The starting design was a 120-residue nanobody (VHH) set against a mostly helical patch of FlgN, a flagella synthesis protein from Lactobacillaceae. All structures here were computed, and every verdict on binding came from a prediction about the interface, with nothing measured.

Target sequence: MNEKTFQVKLRQFIRLLKQEQKFLIADDGAALTELVPKKADFVPLFDQYAGDIGQTTRELIQEIQELQETNLLLTQQALAYQQKIMETIQKSLAKQEVPYGKAAKQVQSAEHAEIPAAIVDQSF

Starting binder: EVQLVESGGGLVQAGGSLRLSCAASGFTISNALSTWYRQAPGKEREWVAAIISNDKTFYADSVKGRFTISRDNSKNTVYLQMNSLKPEDTAVYYCNVRVFLPSGGKNSYWGQGTQVTVSS

The predicted pose of the binder on its target:
């Protein structure tokens, strides 16, 4: 895909992360569960993009990283399980890498603080 | 005993201001997610503002630019400064605090609410 099409996909993912943030604040587990498959559809796109990364694309990727860091803080209730899922997503985004030196390798609370009924993206 | 006590509600004219307080006892709010909710008669309860452990704040679109959430860790208290109040802001305002446990899960605490009434 070209860079403009990639930017459209990045903006769609930003919209999903903003929805996730609102549902995390509202403690809406059912709505978070519905977001899981929608977010997963973006992982292959980020993994496969190999085109140019201009200034606008860098800004969009930075916004995604910031939203992921914030949503991780909102979700630290099921820390070990949530970290594993977020690390998988971040690994996929890092292959599209614009290295900001602050990729969302947050504080890894190393342990199961909570066992969510669903995958981290599902239990958000 | 764990307790959240809201205060600062009351009757105010449209365009006026109020400052709500949520004082916590029996636990520390510095690492918690603190959220103000409101519920108007006949409506579902909705969050309006939240603050997390790194002091990042969040606002519902309906209050953005008018309300400010803040936290004073030394007083173990969360505040909601409400400016430019409108009749549609009339509701019972609730403080919610979510404290995350090392063993998993969370404790979610609610205050009893404070009435805010905005007259036109």

Numbering runs sequentially along each chain, without an antibody scheme. The binder's framework residues Tyr37 and Trp47 met the target around Ile25 and Ala26. Leu33 in CDR1, with Ile52, Asn54, Lys56 and Phe58 in CDR2, covered target Gln21, Ile25, Thr70, Leu73 and Leu74. From CDR3, Arg98 and Lys106 formed salt bridges with Asp27, in a target loop.

## Positions 35 and 104

The first variant changed binder threonine 35 to tyrosine and glycine 104 to lysine. The old residues only grazed target Ile25 and Gln77, respectively. The variant was predicted to bind more loosely than the starting design, which remained the lead.

No reliable pose emerged. Both mutations added bulk near the target and may have crowded it, but their effects could not be separated.

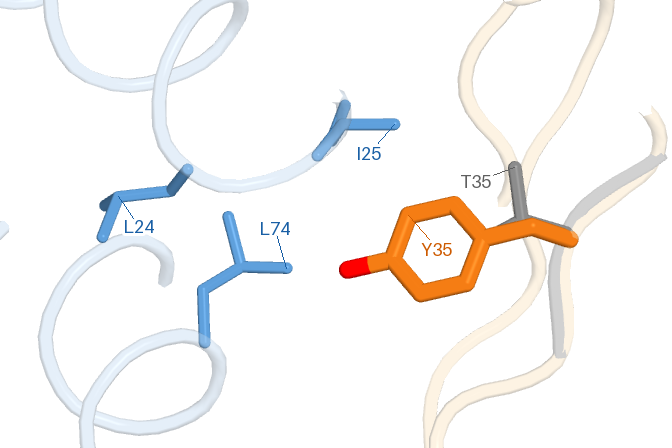
Threonine 35 to tyrosine, overlaid on the earlier pose near target Leu24, Ile25 and Leu74, with the old side chain gray, the new one orange and target residues blue. These views use one predicted model apiece and draw its polar contacts as dashes; the text goes by what most predictions agree on, which may be fewer bonds.

## Position 58

Next, binder phenylalanine 58 went to leucine. Its ring had rested against target Gln21, Ile25 and Thr70. The result was likely a better binder, and it became the current lead.

Leu58 packed against target Thr70 and Leu74. Binder Thr35 settled onto Ile25 and Asp61 formed a salt bridge with target Lys18, while binder Asn54 and Lys56 lost their holds on Leu73 and Thr70. The smaller hydrophobic side chain probably let the surfaces fit together more comfortably.

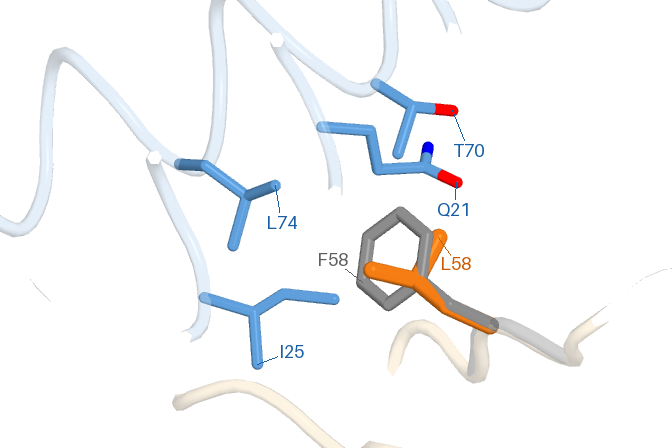
Phenylalanine 58 to leucine among target Gln21, Ile25, Thr70 and Leu74, with the old binder overlaid on the new pose.

## Positions 55 and 106

Binder aspartate 55 was changed to glycine, together with lysine 106 to arginine. In the current lead, neither old residue kept a steady contact with the target. With these mutations the modelled complex strengthened, and both were carried forward.

Arg106 lay against target Asp27 and made a salt bridge, while Gly55 made no lasting contact. Arginine's broad guanidinium group pairs well with a carboxylate, a plausible source of the gain. Glycine might also have eased the CDR2 turn, so neither mutation could take sole credit.

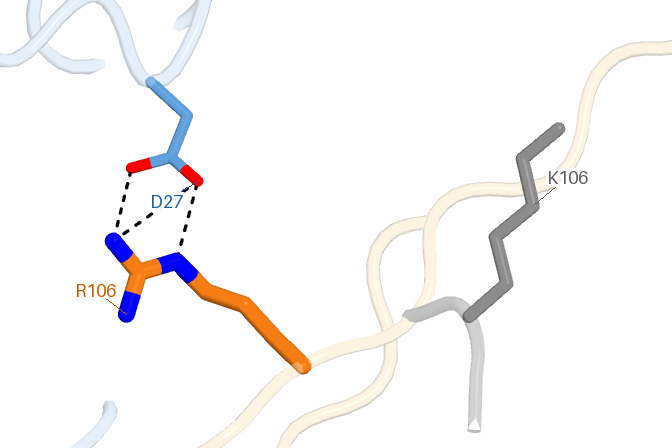
Lysine 106 to arginine beside target Asp27, with the old binder overlaid on the new pose.

## Position 33

Binder leucine 33, which packed against target Leu74, became glutamine. Predicted affinity stood above that of the current lead, and this variant took its place.

Gln33 hydrogen-bonded to the backbone of target Ile25 and to Gln77. The pose shifted, bringing binder Pro102 against Ile85 and into a backbone hydrogen bond with Gln82, while binder Trp47 left Gln21 and Ile52 left Leu74. Glutamine's amide apparently linked polar groups on two stretches of the target, which leucine could not do.

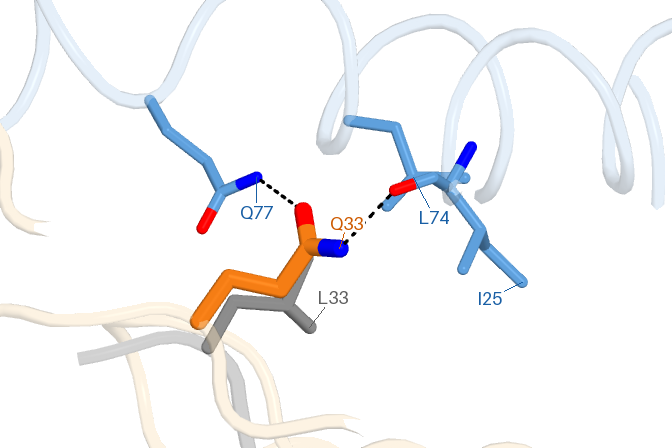
Leucine 33 to glutamine, with target Ile25, Leu74 and Gln77.

## Position 101

The next variant took binder leucine 101, at the fringe of target Tyr81, to tyrosine. It was predicted to be neither appreciably stronger nor weaker, and the current lead was kept.

Although the pose moved, the tyrosine also just brushed Tyr81. This position seemed too peripheral for a larger ring to add useful packing.

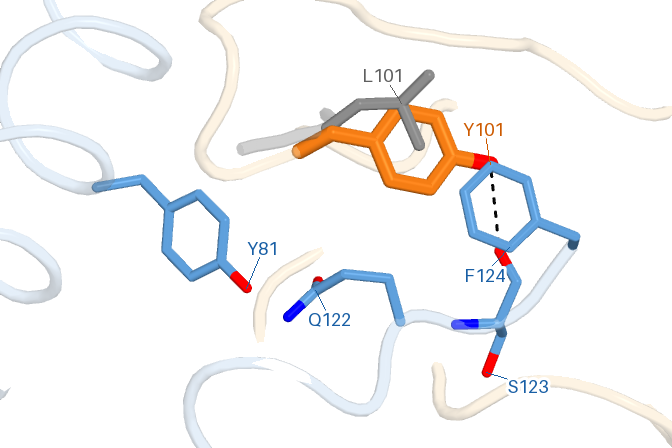
Leucine 101 to tyrosine, with target Tyr81, Gln122, Ser123 and Phe124.

## Position 58 again

Binder leucine 58, lying against target Thr70 and Leu74, was returned to phenylalanine. Relative to the current lead, the computed outcome was a loss, so leucine stayed.

The ring kept those neighbours and reached target Gln21 and Ile25, and binder Trp47 and Ile52 gained contacts. However, binder Asn31 left Tyr81, Thr35 left Ile25, and Ser53 lost its backbone hydrogen bond to Gln77. The ring probably improved its own packing at the expense of the surrounding fit. Leucine had now been favored in two backgrounds.

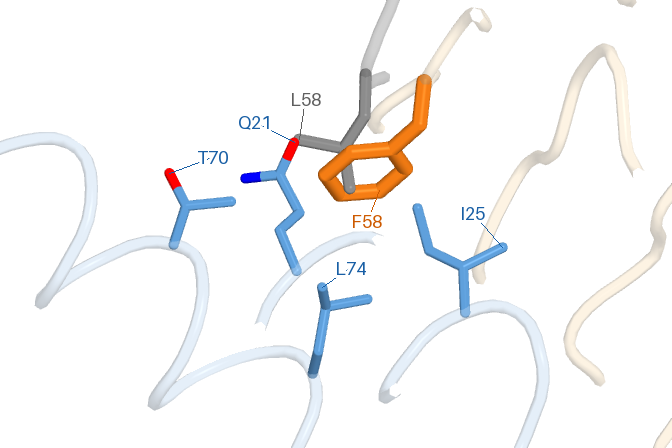
Leucine 58 to phenylalanine, with target Gln21, Ile25, Thr70 and Leu74.

## Position 56

Binder lysine 56, which leaned on target Thr70, was changed to glutamate. This variant was expected to hold the target more loosely than the current lead and was dropped.

In a shifted pose, Glu56 merely skimmed target Leu73, and binder Trp47 picked up Gln21. The shorter side chain may have been unable to replace lysine's packing on Thr70. No salt bridge was lost, so any role for the charge reversal was unclear.

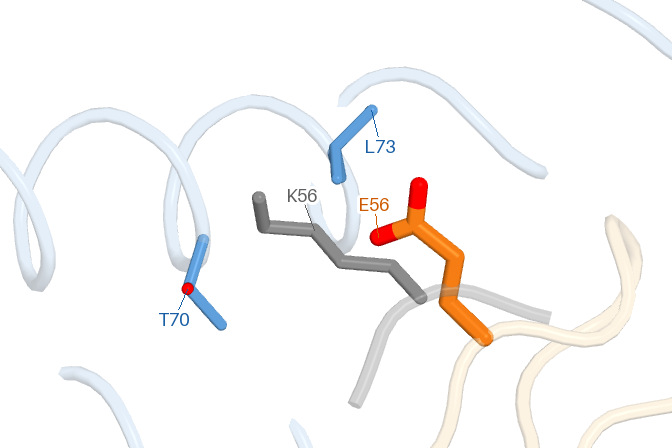
Lysine 56 to glutamate, with target Thr70 and Leu73.

## Position 33 again

Binder glutamine 33, hydrogen-bonded to target Gln77 and the Ile25 backbone, went to threonine. This was likely a far poorer binder than the current lead, which stood.

The variant had no dependable pose. Threonine is polar too, but it was presumably too short to span the partners that glutamine joined.

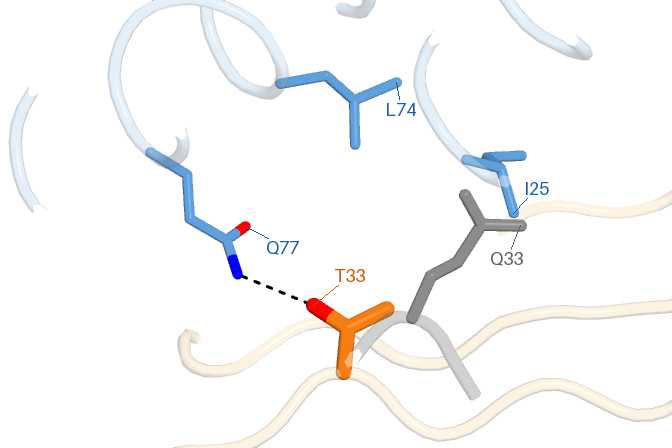
Glutamine 33 to threonine, with target Ile25, Leu74 and Gln77.

## Positions 33 and 106

Binder glutamine 33 was then changed to tyrosine, along with arginine 106 to lysine. The glutamine had linked target Ile25 and Gln77, and the arginine had paired with Asp27. The modelled complex weakened greatly, and neither mutation was kept.

Again no pose could be trusted. A rigid aromatic ring would be a poor substitute for a flexible amide, and lysine had earlier held Asp27 inconsistently. Either or both could have caused the drop.

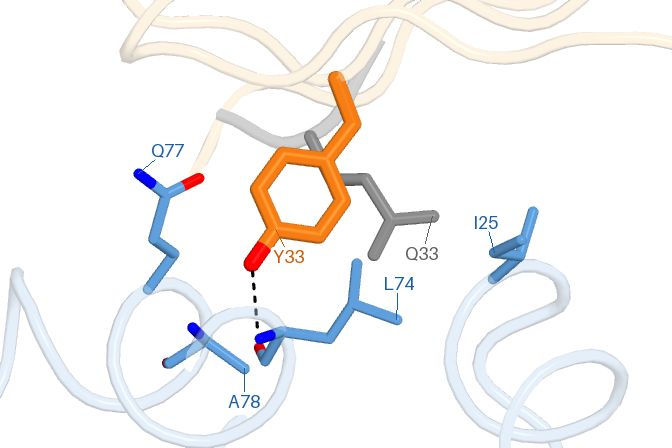
Glutamine 33 to tyrosine, with target Ile25, Leu74, Gln77 and Ala78.

## Positions 31 and 98

This variant combined binder asparagine 31 to proline with arginine 98 to methionine. Asn31 had packed against target Tyr81, while Arg98 lay on Asp27, formed a salt bridge with it and hydrogen-bonded to the Ile25 backbone. Predicted affinity was about level with that of the current lead, which was retained.

Pro31 still met Tyr81, and Met98 still lay on Asp27, without the polar bonds. Packing may have been enough while binder Arg106 supplied a positive charge, though one mutation could also have offset the other.

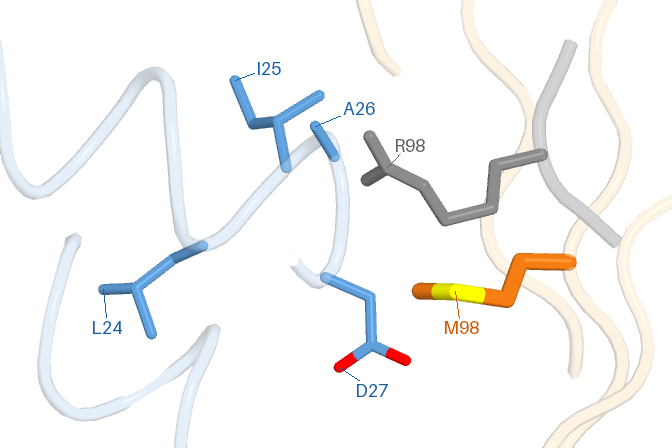
Arginine 98 to methionine, with target Leu24, Ile25, Ala26 and Asp27.

## Position 102

Binder proline 102 went to serine. The proline had sat against target Tyr81 and Ile85, with a backbone hydrogen bond to Gln82. The variant came out as the weaker binder in the prediction and was set aside.

Ser102 found no steady partner and the pose shifted. Binder Asn31 left Tyr81, Lys56 slid from Thr70 to Leu73, and Trp47 gained Gln21. Proline probably offered both a nonpolar surface and a stiff backbone that held CDR3 in place.

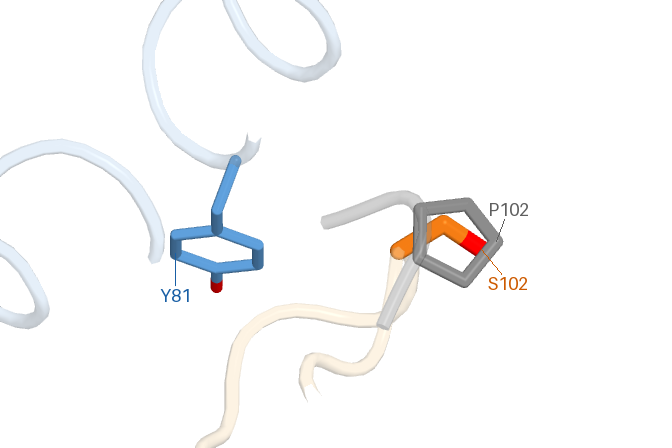
Proline 102 to serine near target Tyr81, with the old binder overlaid on the new pose.

## Position 54

Binder asparagine 54, only glancing off target Leu73, became serine. The predicted outcome was essentially a wash, and the current lead was unchanged.

Ser54 had no persistent target contact. With so little to lose, the position evidently tolerated a smaller polar residue.

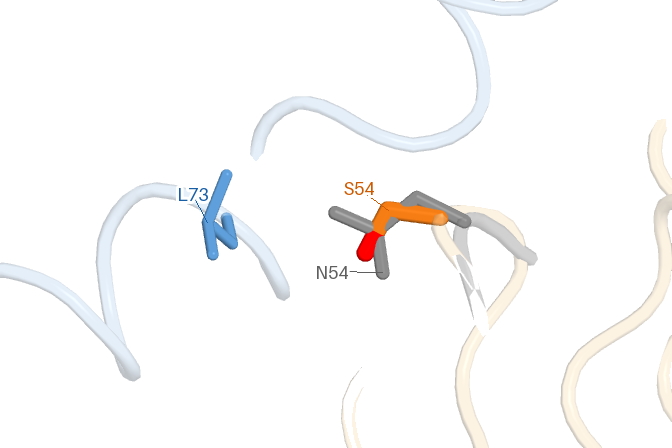
Asparagine 54 to serine, with target Leu73.

## Position 100

Binder phenylalanine 100, which covered target Gln77 and Ala78, was changed to leucine. The variant was modelled as binding less tightly than the current lead, so phenylalanine stayed.

The pose moved, and Leu100 lay on target Tyr81 and Lys84 instead. Binder Asn31 and Pro102 both lost their packing on Tyr81, Lys56 traded Thr70 for Leu73, and Asp61 approached the like-charged target Glu63. The flat ring had probably helped position the binder along this helix.

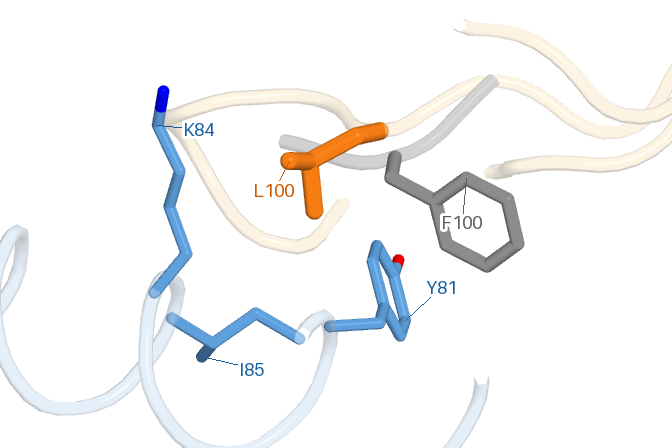
Phenylalanine 100 to leucine near target Tyr81, Lys84 and Ile85, with the old binder overlaid on the new pose.

## Position 98

Binder arginine 98, engaged with target Asp27 and the Ile25 backbone, went to threonine. This was likely a poorer binder than the current lead and was not adopted.

Thr98 made no steady contact, and binder Asn31 came off Tyr81. Since the methionine variant had held level, reach may have mattered more here than charge, although that variant also carried Pro31.

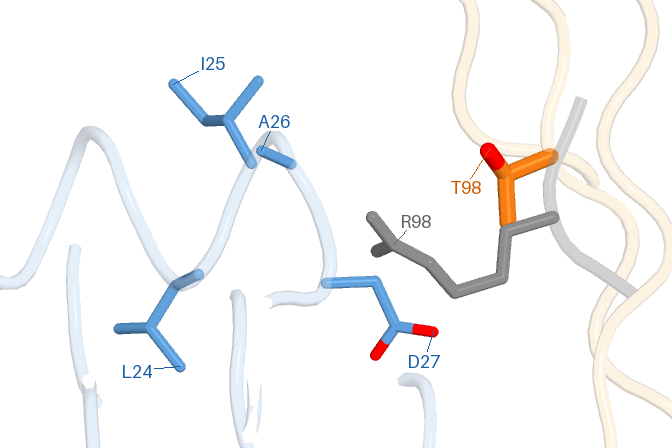
Arginine 98 to threonine, with target Leu24, Ile25, Ala26 and Asp27.

## Position 31

Binder asparagine 31, resting on target Tyr81, became isoleucine. The computed complex weakened, and asparagine was kept.

Ile31 did not stay in contact, the pose shifted, and binder Pro102 lost its backbone hydrogen bond to Gln82. Asparagine and proline had both met Tyr81, so isoleucine's branched shape seemed a likelier problem than its lack of polarity.

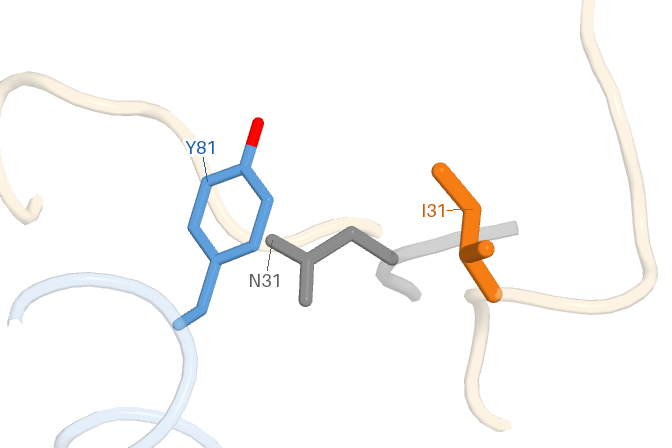
Asparagine 31 to isoleucine, with target Tyr81.

## Position 35

Binder threonine 35, packed against target Ile25, was changed to isoleucine. Predicted affinity fell far below that of the current lead, and the mutation was rejected.

Ile35 still touched Ile25, but the pose shifted. Binder Gln33 lost its hydrogen bonds and Asn31 left Tyr81, which new contacts from binder Trp47, Ile52 and Asn54 did not make up for. Even modest extra bulk seemed to displace the glutamine, consistent with the earlier variant carrying Tyr35.

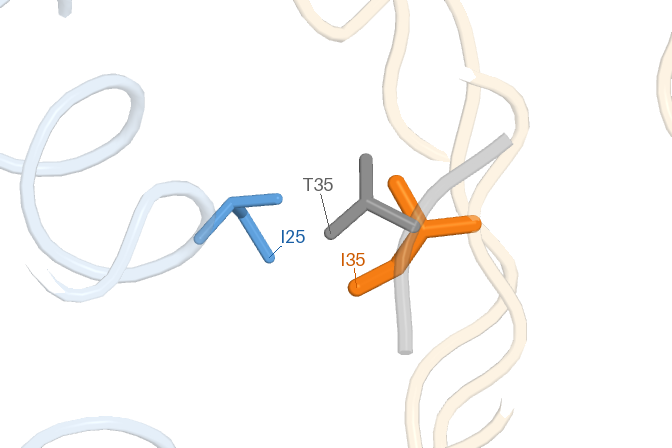
Threonine 35 to isoleucine, with target Ile25.

## What this target wants

The best design overall was the variant that introduced Gln33, which also carried Gly55, Leu58 and Arg106. It was predicted to bind far better than the start, with moderate confidence in the modelled interface.

Final binder: EVQLVESGGGLVQAGGSLRLSCAASGFTISNAQSTWYRQAPGKEREWVAAIISNGKTLYADSVKGRFTISRDNSKNTVYLQMNSLKPEDTAVYYCNVRVFLPSGGRNSYWGQGTQVTVSS

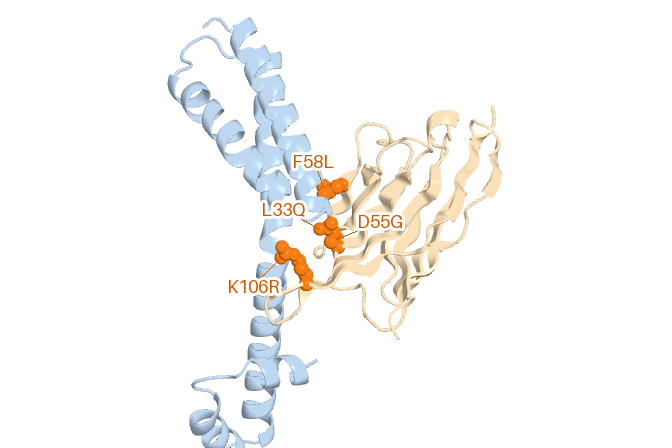
The final complex, with the target pale blue, the binder pale orange and side chains that differ from the start as orange spheres.

The predictions favored glutamine at binder position 33, linking target Gln77 to the Ile25 backbone, with a small threonine at 35 against Ile25. They preferred leucine at 58 and lysine at 56 around target Thr70. Along the target helix from Gln77 to Ile85, they favored Phe100, Pro102 and a compact residue at 31. At target Asp27, they supported a long side chain at 98 and arginine at 106, though the latter was never tested alone. Binder positions 54 and 101 tolerated the substitutions tried.

The changes to avoid, by the same predictions, were added bulk at 35 or 58, glutamate at 56, isoleucine at 31, a short side chain at 33 or 98, and loss of the ring at 100 or 102.